Substitutions in a minibinder against a MarR family regulator

The target is a MarR family transcriptional regulator from Halobacteria, or possibly one domain of it. The site combines helical surface, neighboring loops and a tyrosine on a strand.

Target sequence: MPLEEGGPTGAHLAVLELLEIDVPDSSRTDRLRLSPKCIAHSTGYKDSNYIGVVCRELEDVELVEKEEPGYYSITWRGEAYLKGEVNADTLEPSSDE

Starting binder, 81 residues: QNAYALRNFMEREIAEAQKEGGYSKEDWIEVKDKILAEMLKGLLELKRAKKEGKDVASEEKAIKALLREAIERLDELIAAA

Structure prediction before any mutation:
């Protein structure tokens, strides 16, 4: 489901809230890197393919990023969005726009 | 779920997989995802409770420490498979 006017929907927000969880003293990173399957299970959505679409839509507007194939983590923009510091109307695709 | 229940869940899942044997990297990745998902569900519940003003700091810290341990242990199992 593409992002609508007014920004991320309930599923998009659930993904961001999940990925925002800090893991203290990580050996390599302080950001969770999760597959759509794990995200779906964690958030209670049954369809991991749908969560995959949600993750790609979030990636298109740089609220999440893919560090390795199939795994997503939240960006600083995603964190800012959850705090209300980034408006959905200002979101742009990752392309040169 | 509390940290004790989540630790018991993790230990059982790993022990059962090791007893069966023959797990590939992909098999261990699925075990990791299952274990992490349960811990993360618990953390999301605590995050909601914190927004409601409840004191969850001790349990949140415990589950986060357990989550870090799970990631480290499962990543080692994946690498060794």
């Amino acid at each position: 489901m593409p992002l609508e006017e007014g920004g991320p929907t309930g599923a998009h927000l659930a993904v961001l809230e999940l990925l925002e969880i800090d893991v203290p003293d990580s050996s390599r990173t302080d950001r969770l890197r999760l597959s759509p399957k794990c995200i779906a299970h964690s958030t209670g959505y049954k369809d991991s393919n749908y969560i995959g679409v949600v993750c790609r839509e979030l990636e298109d507007v740089e609220l999440v990023e893919k560090e390795e194939p199939g795994y997503y983590s939240i960006t600083w923009r995603g964190e800012a969005y959850l705090k209300g510091e980034v408006n959905a109307d200002t979101l742009e695709p990752s392309s040169d726009e | 779920q509390n940290a004790y229940a989540l630790r018991n869940f993790m230990e059982r899942e790993i022990a059962e997989a090791q007893k069966e044997g023959g797990y590939s990297k992909e098999d261990w990745i699925e075990v990791k995802d299952k274990i992490l998902a349960e811990m993360l569900k618990g953390l999301l519940e605590l995050k909601r409770a914190k927004k409601e003003g409840k004191d969850v700091a001790s349990e949140e810290k415990a589950i986060k420490a357990l989550l870090r341990e799970a990631i480290e242990r499962l990543d080692e199992l994946i690498a060794a498979a």

Every structure and binding outcome here is computed rather than measured. Substitutions are always in the binder, and each mutant is compared with the parent sequence, the best design so far.

1. Are leucine 44 to alanine and lysine 64 to histidine bad news for binding? Leu44, on binder helix 2, rests against target Leu18 and Thr43; Lys64, on helix 3, meets target Pro24. Yes, the prediction is very bad news, with no reliable placement of the binder. Alanine may leave a hydrophobic gap, though neither substitution is tested alone.

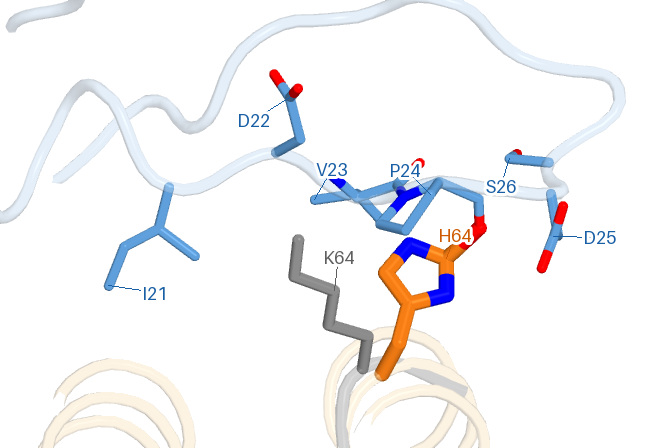
Lysine 64 to histidine near target Pro24, with the old side chain gray, the new orange and target residues blue. These views use one predicted model apiece and draw its polar contacts as dashes; the text counts only contacts that most of the models share.

2. Do glutamate 30 to alanine, leucine 40 to arginine, lysine 64 to leucine and isoleucine 71 to glycine reduce affinity? Leu40 lies against target Leu18 and Leu34, while binder Glu30 and Ile71 only graze the surface. Yes, predicted affinity falls sharply, and no convincing complex forms. Arginine probably brings charge among leucines, and glycine may weaken helix 3.

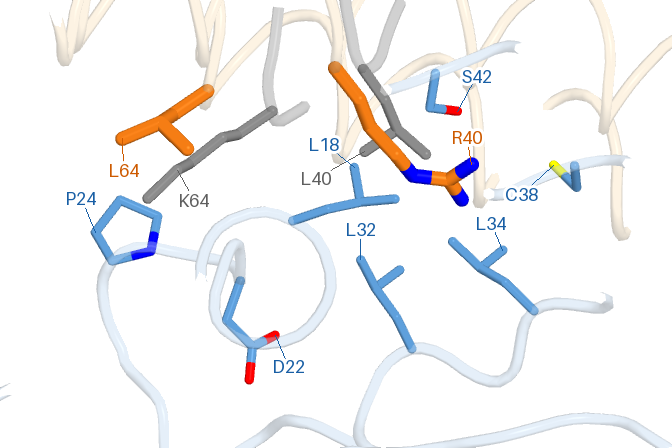
Leucine 40 to arginine and lysine 64 to leucine, near target Leu18, Pro24 and Leu34.

3. Should leucine 43 to phenylalanine, lysine 47 to serine, lysine 64 to isoleucine and leucine 67 to phenylalanine count as a gain? Leu43 touches target Ile21; Lys47 hydrogen-bonds to the target's Glu17 backbone and pairs with its Glu20. No, modelled binding drops greatly. Both phenylalanines reach target Val23, but apparently cannot make up for the polar links that serine loses.

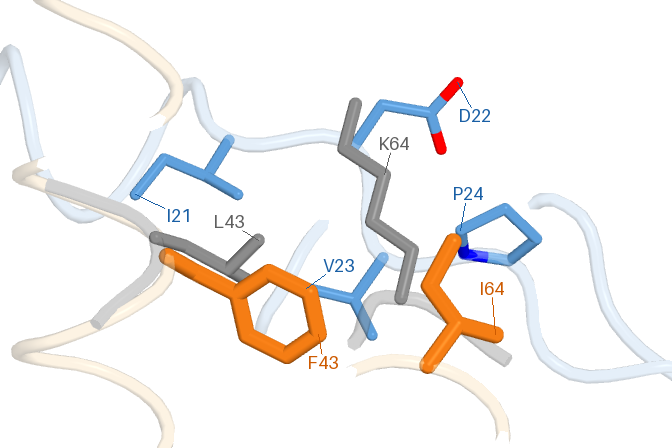
Lysine 64 to isoleucine and leucine 43 to phenylalanine, near target Ile21 through Pro24.

4. Will glutamate 30 to tyrosine, leucine 36 to phenylalanine, glutamate 38 to alanine and lysine 51 to serine make binding worse? Glu38 hydrogen-bonds to target His41, and Lys51 forms a salt bridge with target Glu17. Yes, far worse in the prediction. Both links vanish, as does binder Lys47's backbone bond, and the new rings seem to offer little in return.

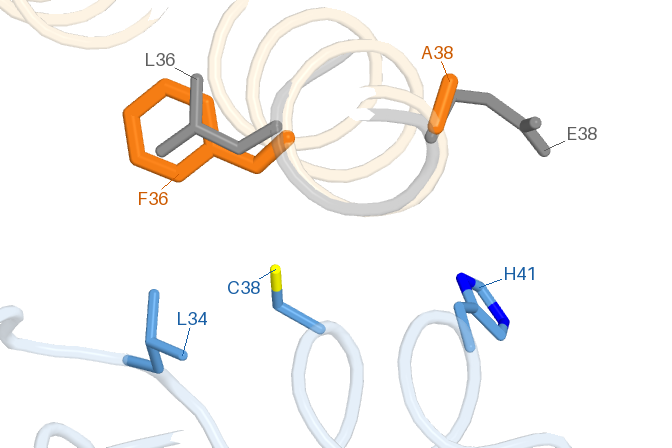
Leucine 36 to phenylalanine and glutamate 38 to alanine, near target Cys38 and His41.

5. Is it bad news to change glutamate 30 to threonine, aspartate 33 to asparagine, leucine 36 to valine and alanine 37 to serine? Asp33 contacts target Ser35 and Cys38, and Ala37 target His41. No, the prediction is neither good nor bad. Asn33 disengages, but a backbone hydrogen bond from Ser37 to target Ser42 and a bridge from binder Arg48 to target Glu17 may compensate.

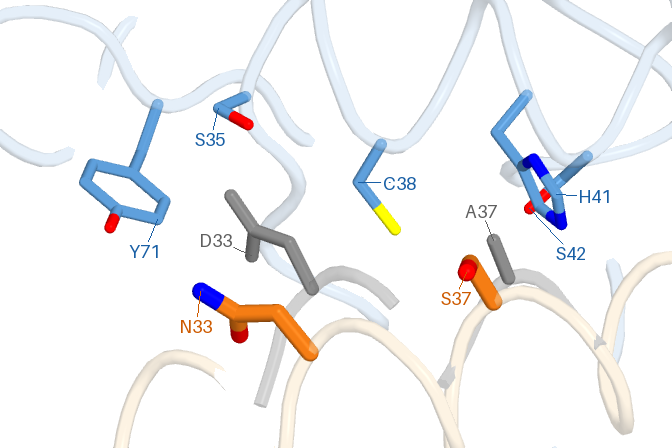
Alanine 37 to serine and aspartate 33 to asparagine, near target Ser35, His41 and Ser42.

6. Does affinity fall with isoleucine 29 to tryptophan, aspartate 33 to leucine, leucine 44 to methionine and lysine 47 to asparagine? Asp33 and Lys47 supply polar links to target Ser35, Glu17 and Glu20. Yes, computed affinity decreases. Met44 spreads across target Ala14, Glu17, Leu18 and Ile21, but losing those links probably matters more.

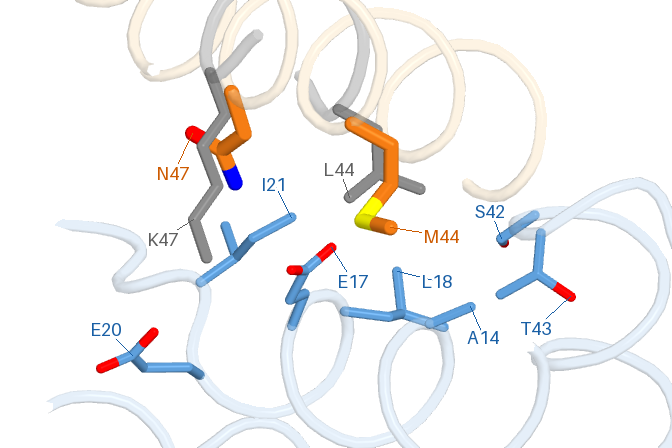
Leucine 44 to methionine and lysine 47 to asparagine, near target Glu17, Leu18 and Glu20.

7. Is there a gain from lysine 34 to leucine, alanine 37 to isoleucine, leucine 40 to valine and leucine 44 to aspartate? Both original leucines touch target Leu18. No, a large loss is predicted, and the binder finds no dependable position. Burying aspartate's charge is a likely cost, and isoleucine may crowd target His41.

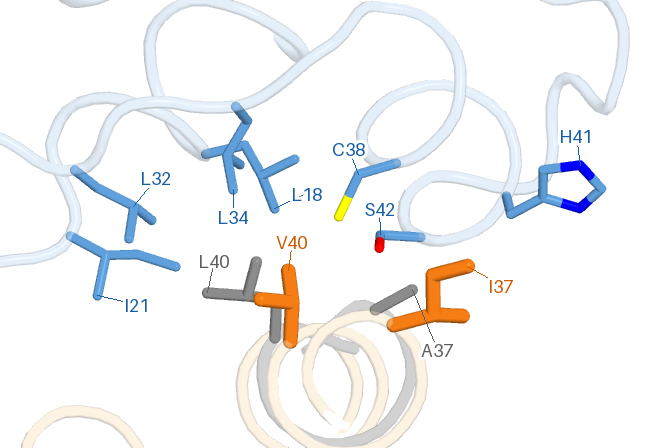
Leucine 40 to valine and alanine 37 to isoleucine, near target Leu18, Leu34 and His41.

8. Will a mutant with aspartate 33 to glutamate, leucine 40 to methionine, lysine 41 to methionine and leucine 43 to glutamate bind worse? The old residues' partners include target Ser35, Leu18, Ser42 and Ile21, respectively. No, it is expected to bind about equally. All four partners are retained, which may explain the tolerance, and Glu33 also bonds to target Tyr71.

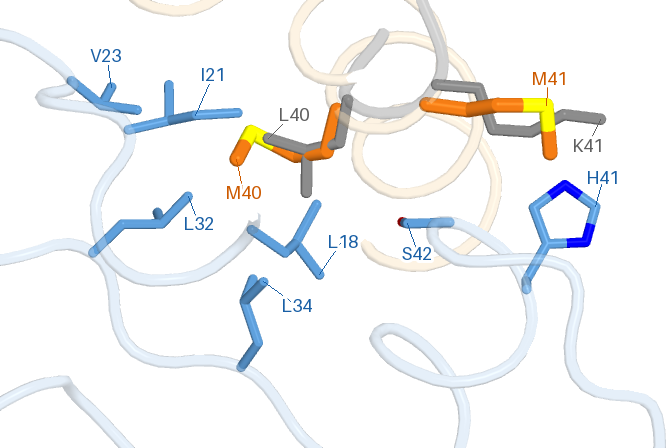
Leucine 40 and lysine 41 to methionine, near target Leu18, Leu32 and Ser42.

9. Are aspartate 33 to proline, leucine 40 to methionine, lysine 51 to glutamine and lysine 64 to tryptophan bad news? Asp33 bonds to target Ser35, and Lys51 to target Glu17. Yes, predicted binding suffers. Trp64 covers target Asp22 through Pro24, but both earlier links disappear, and proline may distort helix 2.

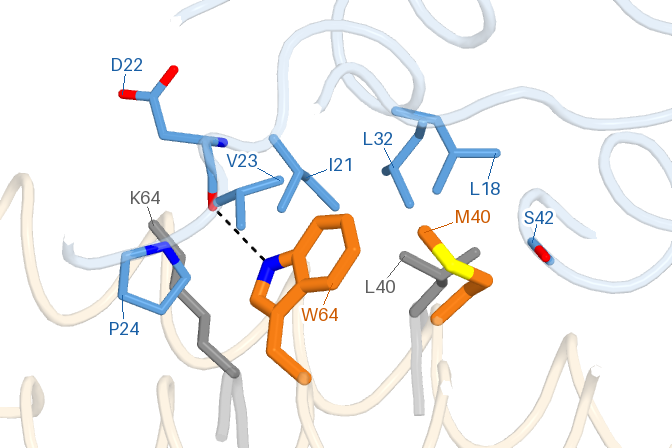
Leucine 40 to methionine and lysine 64 to tryptophan, near target Leu18, Asp22 and Pro24.

10. Do lysine 47 to leucine and arginine 68 to leucine reduce affinity? Lys47 holds target Glu17 and Glu20, while Arg68 lies along target Val23 and Asp25. Yes, modelled affinity declines. Leu68 keeps its contacts, so the likelier cause is Leu47, whose side chain can form neither a salt bridge nor a hydrogen bond.

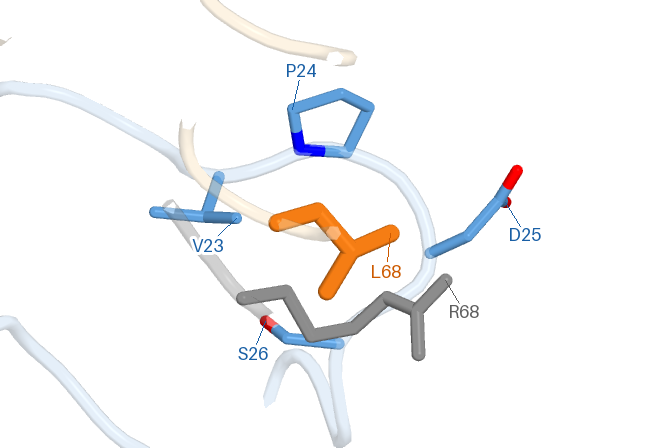
Arginine 68 to leucine, near target Val23 and Asp25.

11. Should leucine 36 to serine with arginine 68 to lysine be considered a gain? Leu36 skims target Cys38, and Arg68 leans on the target loop. No, the predicted effect is neutral. Both positions loosen, perhaps offset by new links from binder Ala37 to target Ser42 and binder Arg48 to target Glu17.

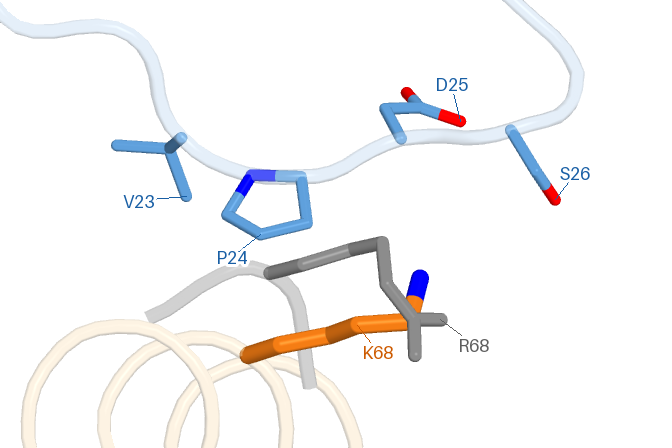
Arginine 68 to lysine, near target Pro24 and Asp25.

12. Is binding going to be worse with isoleucine 29 to glutamate and arginine 68 to serine? Ile29 brushes target Tyr71, and Arg68 meets target Val23 and Asp25. No, it is computed to be about equal. Serine hardly reaches the loop, suggesting that arginine is dispensable, although a new bridge from binder Glu30 to target Lys37 may help.

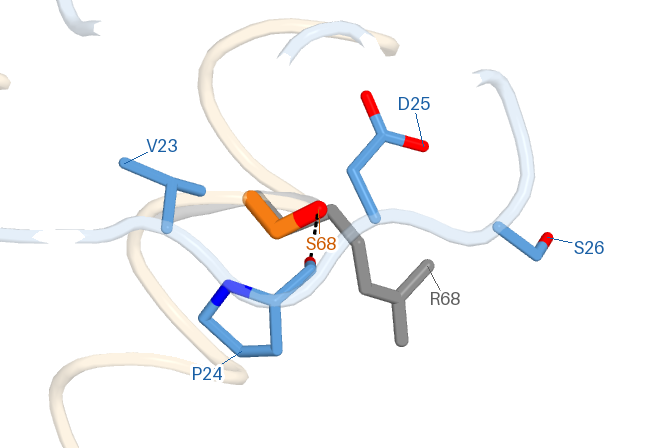
Arginine 68 to serine, near target Val23 and Asp25.

13. Might aspartate 27 to glutamine, lysine 32 to arginine, glycine 42 to serine and leucine 44 to tyrosine be bad news? Only Leu44 steadily touches the target, at Leu18 and Thr43. No, the prediction is good news, and all four enter the parent sequence. Tyr44 additionally reaches target Ala14, while binder Asp33 bonds to target Tyr71. The ring may fill more space and replacing glycine may steady the helix, but their contributions cannot be separated.

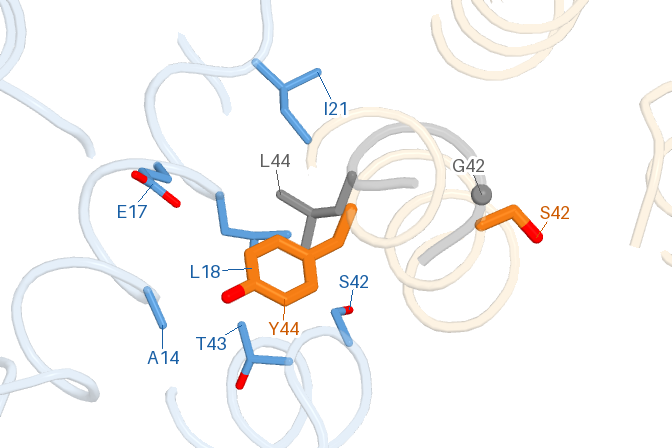
Leucine 44 to tyrosine and glycine 42 to serine, with target Ala14, Leu18 and Thr43.

14. Do arginine 32 to asparagine, glutamate 38 to aspartate, lysine 41 to alanine and leucine 67 to alanine lower affinity? The last three touch target His41, Ser42 and Val23, respectively. Yes, predicted affinity decreases. Asp38 keeps its hydrogen bond, but packing against target His41 and Val23 thins, plausibly because the side chains are shorter.

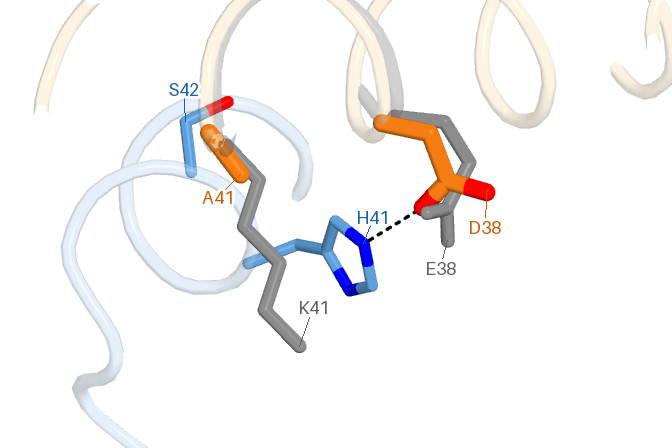
Lysine 41 to alanine and glutamate 38 to aspartate, near target His41 and Ser42.

15. Do tyrosine 44 to valine and leucine 67 to glutamate amount to a gain? Tyr44 covers target Ala14, Leu18 and Thr43, and Leu67 meets target Val23. No, the modelled loss is severe, leaving no trustworthy arrangement. Valine is short and poorly suited to helices, and glutamate puts charge by a hydrophobic residue; either could be responsible.

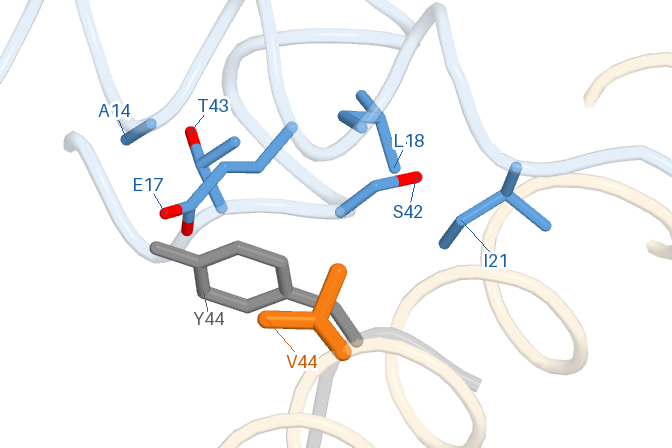
Tyrosine 44 to valine, near target Ala14, Leu18 and Thr43.

16. Are alanine 37 to serine, tyrosine 44 to leucine, lysine 47 to arginine and isoleucine 63 to threonine bad news? The first three contact target His41, Leu18 and Glu20, respectively, among others. No, predicted binding is much the same. Leucine still meets target Leu18 and Thr43, and arginine reproduces lysine's polar links, so the essential chemistry appears preserved.

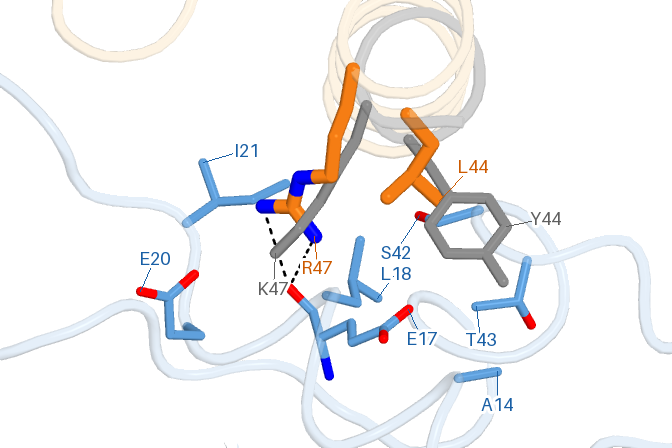
Tyrosine 44 to leucine and lysine 47 to arginine, near target Glu17, Leu18 and Glu20.

17. Does affinity drop with glutamate 26 to alanine, glutamate 30 to aspartate, tyrosine 44 to leucine and glutamate 72 to aspartate? Only Tyr44 makes substantial contact, around target Leu18. No, computed affinity holds steady. Leu44 fits the same patch, and Asp30 pairs with target Lys37. Again, an aromatic ring seems optional at binder position 44.

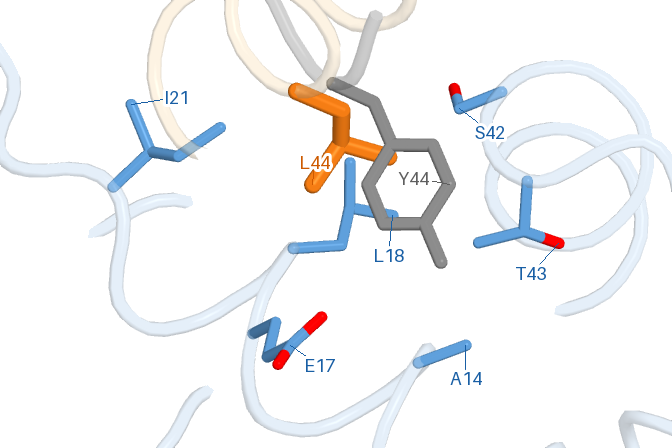
Tyrosine 44 to leucine, near target Leu18, Ile21 and Thr43.

18. Will tyrosine 23 to valine with glutamate 72 to aspartate bind worse? Tyr23, in a binder loop, has no lasting target contact, and Glu72 grazes target Asp25. No, it is predicted to bind better, and both join the parent sequence. Neither new residue steadily touches the target, so contacts do not explain the gain. Asp72 might ease charge repulsion, but the previous mutant carries it without improving.

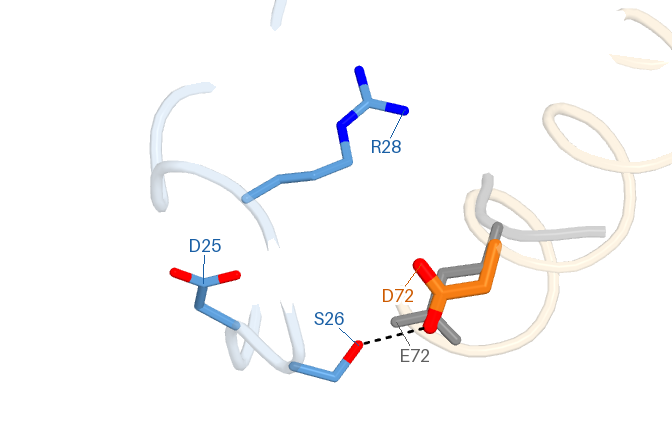
Glutamate 72 to aspartate, with target Asp25, Ser26 and Arg28.

19. Should glutamine 18 to leucine with aspartate 33 to threonine count as a gain? Gln18, on binder helix 1, makes no regular contact, while Asp33 hydrogen-bonds to target Tyr71. No, predicted binding weakens. Threonine trades that bond for contact with target Cys38, and binder Leu40 and Tyr44 lose some packing, suggesting a less favorable seating of helix 2.

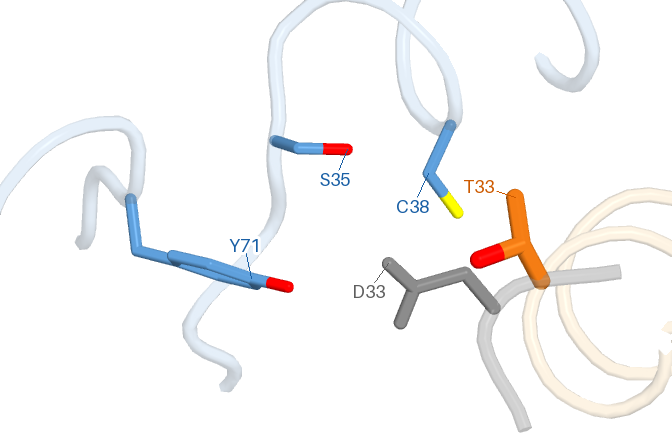
Aspartate 33 to threonine, near target Ser35, Cys38 and Tyr71.

The best design is mutant 18, predicted to improve on the start. It carries tyrosine 23 to valine, aspartate 27 to glutamine, lysine 32 to arginine, glycine 42 to serine, leucine 44 to tyrosine and glutamate 72 to aspartate.

Final sequence: QNAYALRNFMEREIAEAQKEGGVSKEQWIEVRDKILAEMLKSLYELKRAKKEGKDVASEEKAIKALLREAIDRLDELIAAA

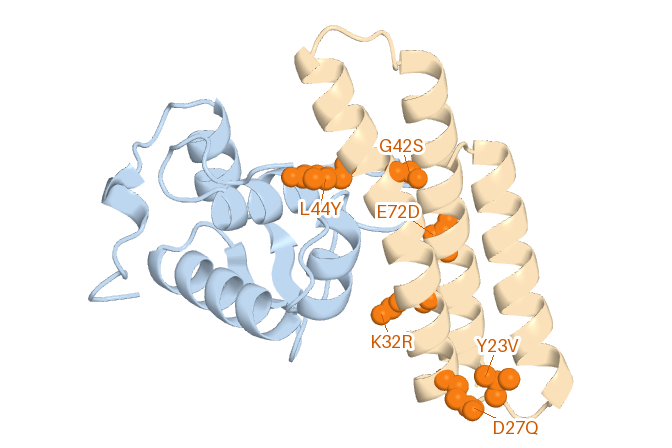
The final complex, with the target pale blue, the binder pale orange and side chains that differ from the start as orange spheres.

So what does this target want? Since the substitutions come in groups, each answer is an inference. The predictions favor a hydrophobic center on binder helix 2: leucine or methionine at 40, toward target Leu32 and Leu34, and tyrosine or leucine at 44, over target Leu18 and Thr43. Beside it, they favor lysine or arginine at binder position 47 to reach target Glu20, a small alanine or serine at 37 against target His41, and aspartate, glutamate or asparagine at 33.

Binder Glu38 and Lys51 add polar links, though mutant 16 loses both links without predicted cost. Binder helix 3 covers the target loop around Val23 and Pro24, where the predictions favor keeping binder Lys64 and Leu67 but allow variety at 68. They argue against charged or undersized side chains at binder positions 40 and 44, and against giving up the positive charge at 47 for extra hydrophobic contact.